Side-chain swaps in a minibinder against flagellin modification protein PseA

The target, from the bacterial flagellin modification protein PseA: MKYCKKCVMPDTRPGITFDSDGVCMPCKNHERKQKVDYEARFEEFKKLCDKYRGCNGDSWDCAIAVSGGKDSHFQTYMMKEVMGMNPILFSVEDNFSMTEAGRHNLRNISEAFGCHLITLKPDLRTQKALMRKTFEKYGKPTWFIDRLIYTYPIHMALKFNTPLLVYGENVSYEYGGGDSEETYSAREILSNGVASDIPLEELIDENLSKKDLELTIAPPPLLLVS

The starting minibinder, 91 residues long: GDDIDLLTSADRAAVMDLLFDTRDEEAAENGEDADAYVLIAIAAGDIDEDGEVRRVTFTLYNPSKGLYLAWIYVLKDGKWVLDEVEEIPAN

Here is the predicted structure of the unmutated complex.
């Protein structure tokens, strides 16, 4: 009696076959399916890039939201070198959680790929006030930054007329983790639990104005392509 | 995490004010700006028999010194106070 090396299925079960490595066909089929899903999503992304490449002539045809994490380098490489796009980079520099390694990684990405990087450094007074209030009221001290990392690049992509905006470090996770084959969208980003349920009137007070929160307001969905 | 939900709004406000005060004091003492202390994590602990949180720990990183820091606040006589600053080398 032989057993599958991956799932321990015995070879005596009717309809079960093993490959030359001793892996049953159900396990082998699962591996093939994961690979096919990966390749199909790459081709869909390539088609999306093909649609917009060169759409603004010699100017930027896409934007990348970069965080300074490990995936930011890969996403910029993917867009610039693999897809042949002309990206502009947008980042948020968090006063409280961005490390010097993260700042260094952002500088390195800009220099390595020859891309302009535009960084929002939130006003420290505003960030402290929001950290205090959203921690006090909701236990969510990072709501402001968690919101900004998604909404700020959308505002900038609209201002720069870049119809394709890519969020860097989660692209392959998004393709692999959903139970549908939906493309990446602004609606999905805003609904993924990034502190989207706090009405601005609950945050505004004598220390926090609408101006302080303006970039946390997502533009209308029909203006975003991603 | 999860234990942060056990803090009251008043306790949350008190420890956040203490974090900002400690950050400003440490930066001033070391001739640094406040950006030298990067907030990494917040943890609630030391939960008593009544379910009241009695300790909040902020983990910070100082890149200029290459150190992780734990700023530990405890509830003493109904008031939150800084109990301990621990230094952990980043290696």
């Amino acid at each position: 009696m032989k057993y599958c090396k991956k799932c321990v299925m015995p070879d005596t079960r009717p309809g079960i076959t093993f490959d030359s490595d001793g892996v049953c066909m159900p396990c082998k089929n699962h591996e093939r399916k994961q690979k096919v899903d990966y390749e199909a999503r790459f081709e869909e992304f390539k088609k999306l890039c093909d649609k917009y490449r060169g759409c603004n002539g010699d100017s930027w045809d896409c934007a990348i939201a970069v965080s300074g994490g490990k995936d930011s380098h890969f996403q910029t490489y993917m867009m610039k070198e693999v897809m042949g796009m002309n990206p502009i980079l947008f980042s948020v520099e968090d006063n409280f959680s961005m490390t010097e390694a993260g700042r260094h990684n952002l500088r390195n990405i800009s220099e390595a790929f020859g891309c302009h990087l535009i960084t929002l450094k939130p006003d420290l007074r505003t960030q402290k006030a929001l950290m205090r209030k959203t921690f006090e009221k909701y236990g969510k001290p990072t709501w402001f930054i968690d919101r900004l990392i998604y909404t700020y690049p959308i505002h900038m992509a609209l201002k720069f007329n870049t119809p394709l905006l890519v969020y860097g470090e989660n692209v392959s996770y998004e393709y692999g983790g959903g139970d549908s084959e939906e493309t990446y969208s602004a609606r999905e980003i805003l609904s993924n639990g990034v502190a989207s349920d706090i009405p601005l009137e609950e945050l505004i007070d004598e220390n926090l104005s609408k101006k302080d929160l303006e970039l946390t307001i997502a533009p209308p969905p029909l203006l975003l392509v991603s | 995490g999860d234990d942060i939900d056990l803090l009251t709004s008043a306790d949350r406000a008190a420890v956040m004010d203490l974090l900002f005060d400690t950050r400003d004091e440490e930066a001033a003492e070391n001739g640094e700006d406040a950006d030298a202390y990067v907030l990494i994590a917040i943890a609630a602990g030391d939960i008593d028999e009544d379910g009241e949180v009695r300790r909040v720990t902020f983990t910070l990183y100082n890149p200029s010194k290459g150190l992780y820091l734990a700023w530990i606040y405890v509830l003493k006589d109904g008031k939150w106070v800084l109990d301990e600053v621990e230094e952990i080398p980043a290696n």

The site on the target included a loop from N95 to T99, the helical residues E100 and R103 just beyond it, and a helical face bearing K128, M131, R132, F135 and E136. In the starting design, the binder's second helix lay against that face. Binder S9, R12 and A13 met target E136, binder M16 and D17 met target R132, and binder F20 sat among target F96, K128 and M131. The binder's first strand ran beside the target loop, with a backbone hydrogen bond joining binder L39 to target F96.

All structures and outcomes here were computed, and none was measured in an assay. Each round made one swap in the best design so far, called the incumbent, and compared the result with it.

1. When P63E was introduced into a binder loop, the modelled complex with the target was far tighter. The proline had only grazed target E100. The glutamate rested against target T99 and E100, hydrogen bonded to the backbone of E100 and formed a salt bridge with target R103, while binder V38 gained contact with target T99. A carboxylate can both accept a backbone hydrogen bond and pair with an arginine, which probably explained its advantage over proline. The variant became the incumbent.

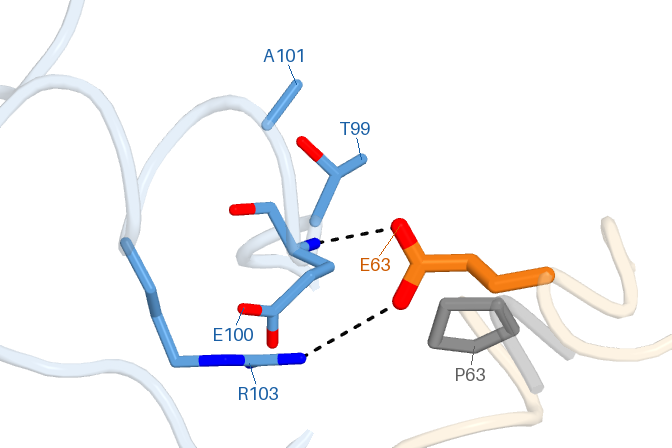
The P63E swap beside target T99, E100, A101 and R103, with the old side chain in gray, the new one in orange and target residues in blue. In every panel, a dashed line is a polar contact in that particular model; the text counts only contacts that most of the models share.

2. The V38Y mutant, altered in the first strand, was expected to bind the target less avidly than the incumbent. Valine had touched target S97 and T99, and tyrosine spread onto F96 and M98 as well. Elsewhere, binder E63 gained a hydrogen bond to the backbone of target A101, but binder D24 lost its salt bridge with target K128. The contacts did not clearly explain the decline, though they showed that covering more surface need not help. Valine stayed.

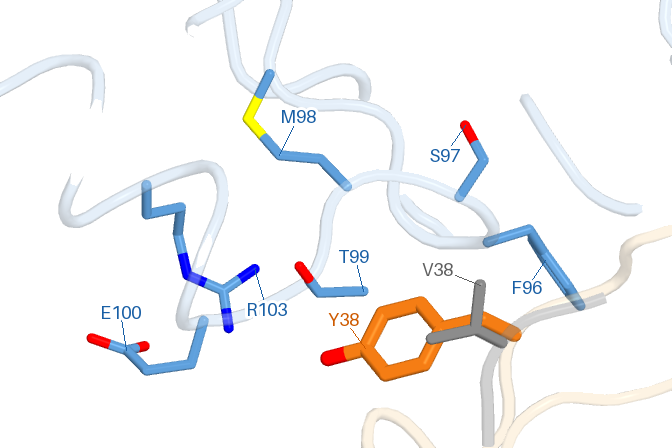
The V38Y swap with target F96, S97, M98, T99, E100 and R103.

3. The E63L variant's predicted affinity for the target decreased sharply. The binder could not be placed on the target with confidence, so there were no new contacts to examine. Leucine is close to glutamate in size, but its side chain can form neither the hydrogen bond to target E100 nor the salt bridge with target R103. Their loss was the likely cause, and E63 was kept.

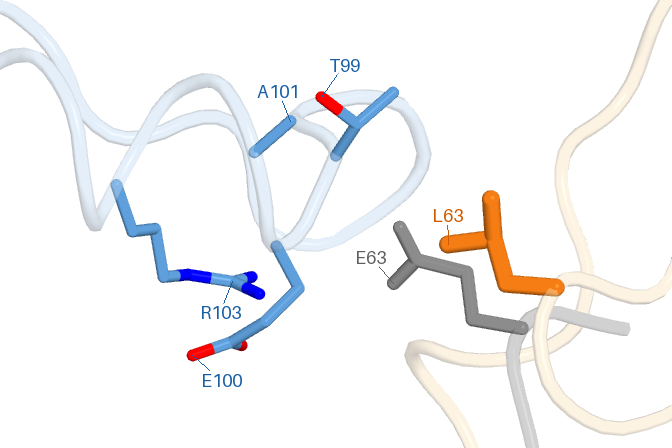
The E63L swap with target T99, E100, A101 and R103.

4. Once S9R was made in the second helix, the binder was predicted to grip the target about as tightly as the incumbent did. Serine had touched target E136 and hydrogen bonded to its backbone. Arginine gave up that bond but lay along both E136 and the neighbouring target K137. The wider contact may have offset the missing bond, and with no clear benefit the swap was not carried forward.

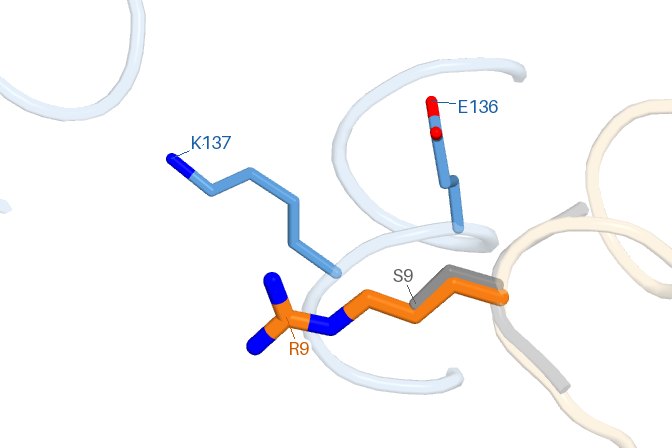
The S9R swap with target E136 and K137.

5. The F20Y variant, also altered in the second helix, was computed to lose affinity for the target. Phenylalanine had nestled among target F96, K128 and M131, whereas tyrosine only brushed target R132 and E136. The whole binder shifted, gaining contacts with target F135 and P141 while binder S9, R12 and A13 lost interactions with target E136. The added hydroxyl was presumably hard to accommodate in the largely nonpolar spot that had held the ring. F20 was retained.

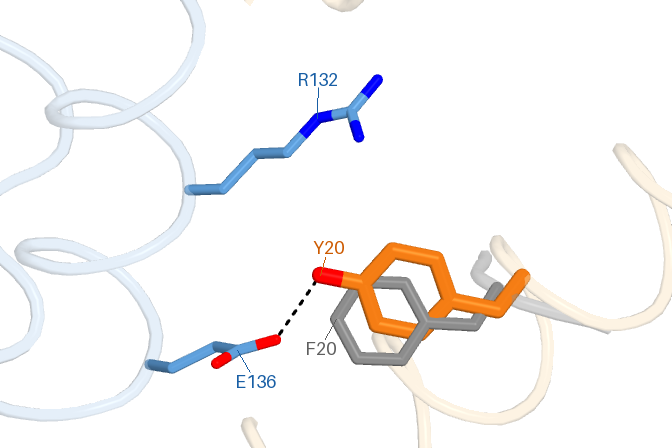
The F20Y swap with target R132 and E136, the old binder laid onto the new pose.

6. Put simply, E63Y made this binder stick to the target far less tightly in the prediction. Tyrosine still leaned on target T99, but the hydrogen bond to target E100 and this position's salt bridge with target R103 were gone. Binder D35 paired with R103 instead, without rescuing the design. Together with proline and leucine, this result suggested that position 63 depended on its carboxylate more than on bulk. The incumbent stood.

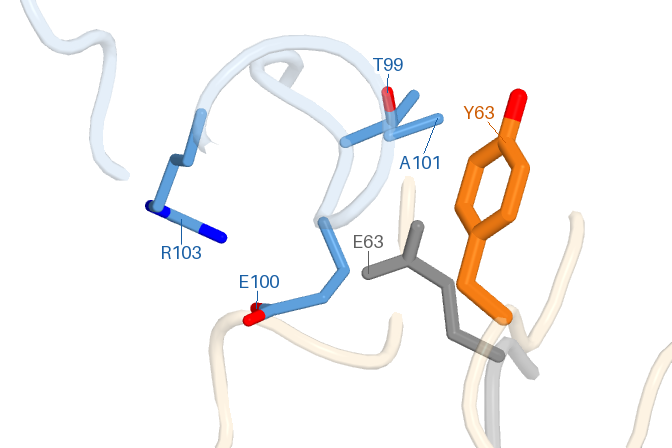
The E63Y swap with target T99, E100, A101 and R103.

7. When V38K was introduced, the predicted complex was tighter. Where valine had reached only target S97 and T99, lysine lay along the target loop from F96 to T99 and hydrogen bonded to the backbone of target N95 and M98. Tyrosine had covered the same stretch without those bonds, so the amino group was the likely source of the gain. It apparently outweighed the nearby positive charge of target R103, along with the loss of binder R23's hydrogen bond to target N95 and binder D24's salt bridge with target K128. K38 joined E63 in the new incumbent.

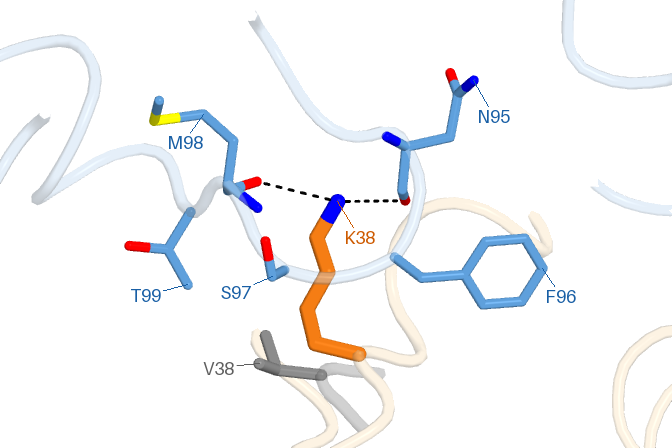
The V38K swap with target N95, F96, S97, M98 and T99.

8. The R23Y mutant, changed in the second helix, was expected to bind the target far less avidly than the incumbent. Tyrosine lay against target F96 as arginine had, but the binder moved. Binder K38 lost its hydrogen bond to target N95, and binder D17 no longer rested on target R132. New contacts, including a restored salt bridge from binder D24 to target K128, did not compensate. The rigid ring may have fitted only by disturbing the rest of the interface, and R23 stayed.

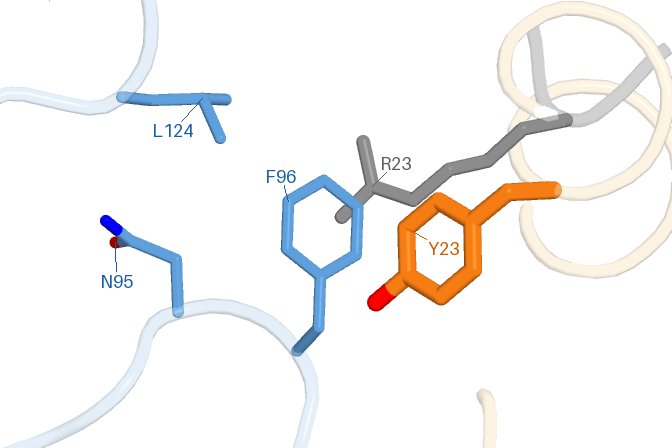
The R23Y swap with target N95, F96 and L124.

9. The A41E variant's computed affinity for the target was maintained. This position lay in the binder's first strand, close in sequence to the interface residues L39 and I42, yet neither alanine nor glutamate made lasting contact with the target. Side chains alternate sides along a strand, so even the neighbour of a contact residue can be uninvolved. The incumbent kept A41.

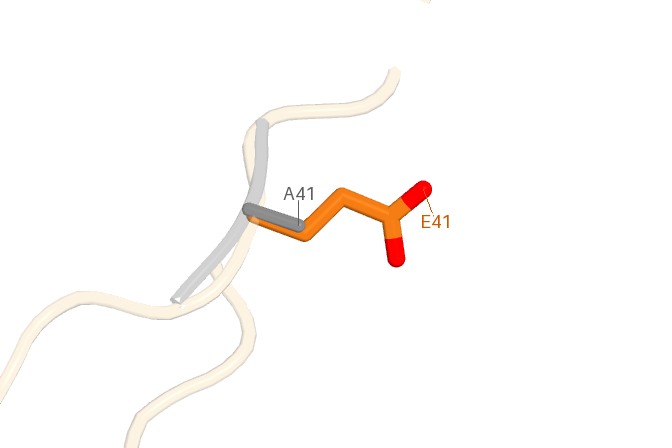
The A41E swap, with no target residue near enough to be drawn.

10. Once K38R was made, the modelled binder gripped the target far more loosely than the incumbent did. Arginine preserved the hydrogen bond to target N95 and the contacts with target F96 and S97, but it let go of target M98 and T99, including the bond to the M98 backbone. Its charge remained close to target R103. The broad, flat guanidinium group probably fitted this loop less well than lysine's compact tip, so positive charge alone was not enough. K38 was kept.

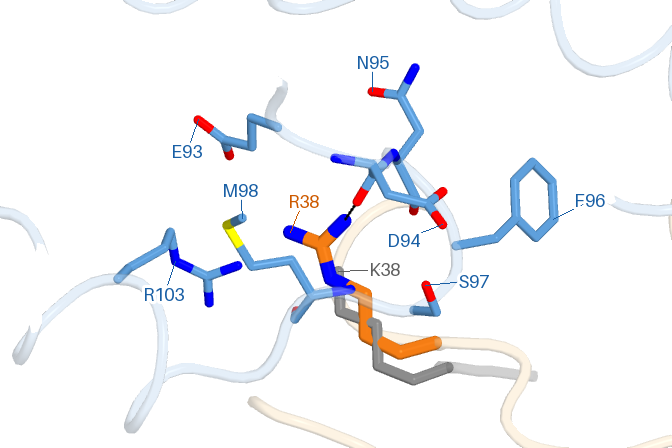
The K38R swap with target E93 through M98 and R103.

11. The R23E variant was predicted to lose a great deal of affinity for the target. Arginine had rested on target F96, while the shorter glutamate hardly reached F96 or target K128. Binder F20 also lost contact with target F96, and binder K38 with target S97, although binder D24 and D35 gained salt bridges with target K128 and K121, respectively. Considered alongside tyrosine, this suggested that a long, flexible, positive side chain suited the spot beside F96. The swap was dropped.

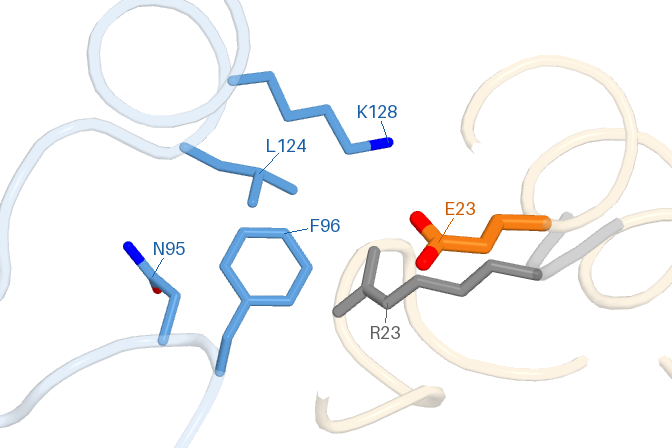
The R23E swap with target N95, F96, L124 and K128.

12. Put simply, D35A, in a binder loop, was expected to make the binder stick to the target much less tightly. Aspartate had made only glancing contact with target N95 and K121, and alanine merely skimmed the target loop from N95 to T99. These light contacts did not explain so large an effect. Binder K38 did lose its hydrogen bond to target N95, so the aspartate may have helped to position that lysine. D35 remained.

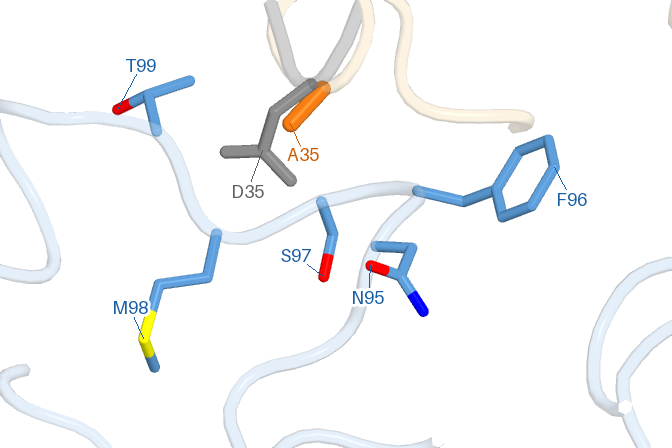
The D35A swap with target N95 through T99, the old binder laid onto the new pose.

13. When F20D was introduced, the computed complex was far weaker, and no reliable binding arrangement emerged. The swap removed the ring that had lain against target F96, K128 and M131. Aspartate might seem a partner for K128, but it is short and costly to bury, and the ring had probably been using the hydrocarbon stem of that lysine. The incumbent was unchanged.

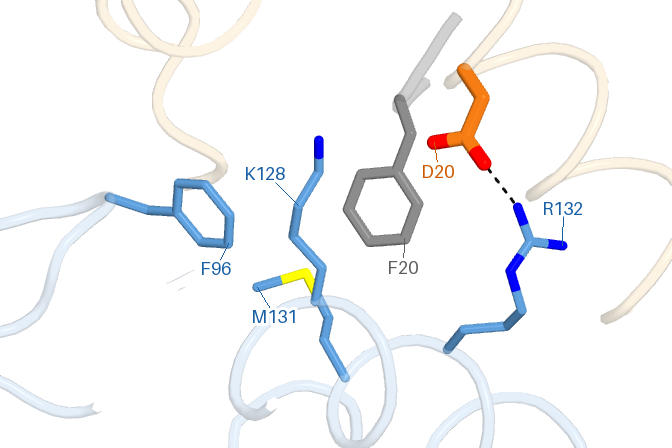
The F20D swap with target F96, K128, M131 and R132.

14. The F20N mutant was predicted to bind the target far less avidly than the incumbent. Again, the binder's position was too uncertain for contacts to be read. Asparagine resembles aspartate without the charge, so charge alone was unlikely to explain the previous round. Tyrosine, aspartate and asparagine together pointed to a need for a large, nonpolar side chain here, and F20 stayed.

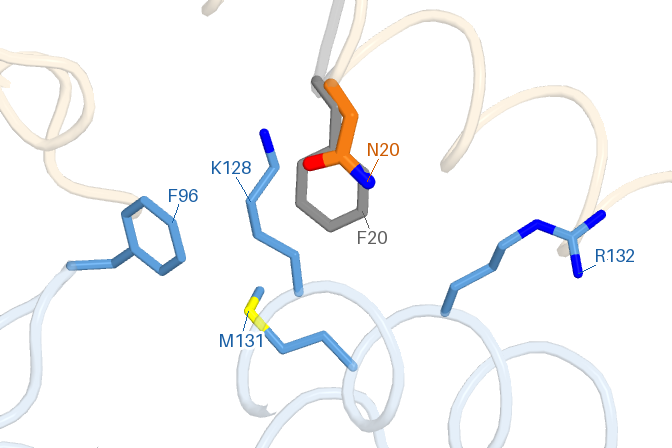
The F20N swap with target F96, K128, M131 and R132.

15. The L19F variant's predicted affinity for the target increased. Leucine, in the second helix, had made no persistent contact with the target. Phenylalanine reached target F96, joining binder F20 and R23 around that ring with no contact lost elsewhere. The longer aromatic side chain probably buried more of F96 while leaving its neighbours undisturbed. F19 was carried forward with K38 and E63.

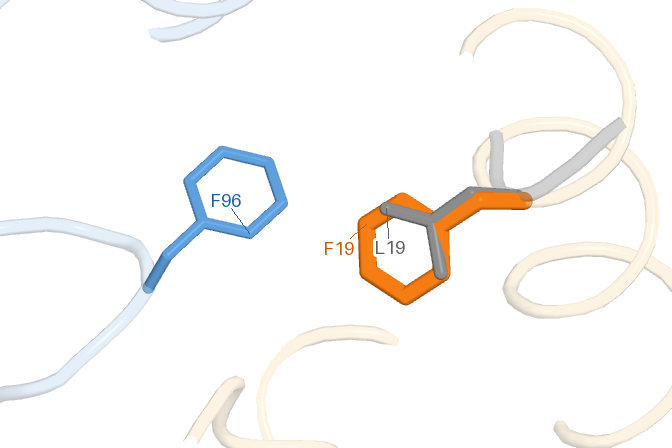
The L19F swap with target F96.

16. Once R12N was made in the second helix, the binder was expected to grip the target far more loosely than the incumbent did. Arginine had lain against target F135 and E136 and hydrogen bonded to the backbone of both, whereas asparagine held only F135. The binder shifted, and despite some new contacts, binder K38 no longer rested on target F96 and S97, nor binder I42 on target F135. Asparagine seemed too short to span the same stretch of backbone, and R12 was retained.

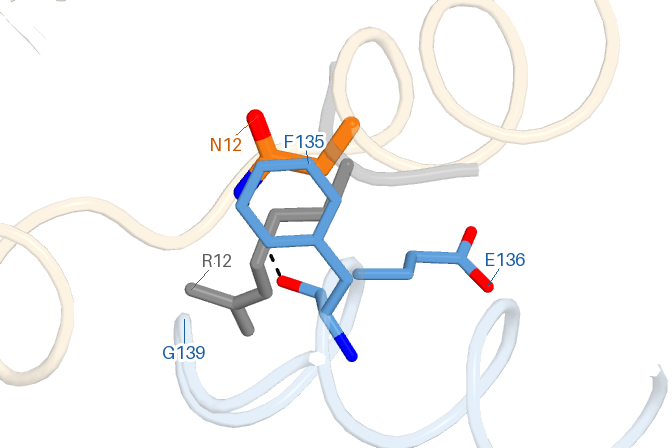
The R12N swap with target F135, E136 and G139, the old binder laid onto the new pose.

The best design overall came from round 15 and carried L19F, V38K and P63E. Its predicted binding was far better than that of the starting design, and its interface was modelled with confidence.

Its sequence: GDDIDLLTSADRAAVMDLFFDTRDEEAAENGEDADAYKLIAIAAGDIDEDGEVRRVTFTLYNESKGLYLAWIYVLKDGKWVLDEVEEIPAN

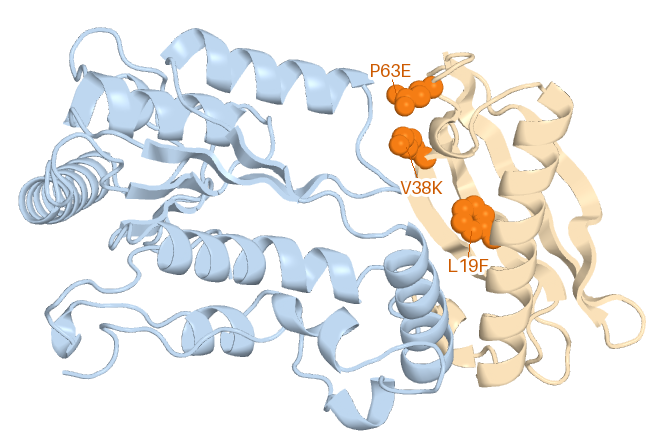
The whole final complex, with the target in pale blue, the binder in pale orange and the side chains that differ from the start as orange spheres.

Against this target, the predictions favored a nonpolar cluster around target F96, formed by phenylalanines at binder positions 19 and 20 and flanked by R23. Around it they favored polar side chains able to reach the target's backbone: arginine at binder position 12 for target F135 and E136, lysine at 38 for target N95 and M98, and glutamate at 63 for target E100, with a salt bridge to target R103. They also favored aspartate at 35, perhaps as indirect support. Binder I4, A13, M16, D17, L39 and I42 contributed contacts but were never varied, while positions 9 and 41 tolerated the swaps tried.

The predictions disfavored added polarity at position 20, uncharged residues at 63, tyrosine or glutamate at 23, tyrosine or arginine at 38, and the shortening of R12 to asparagine or D35 to alanine. In general, they favored side chains whose length and chemistry matched a particular part of the target, and extra contacts gained through a shift of the whole binder did not make up for those lost.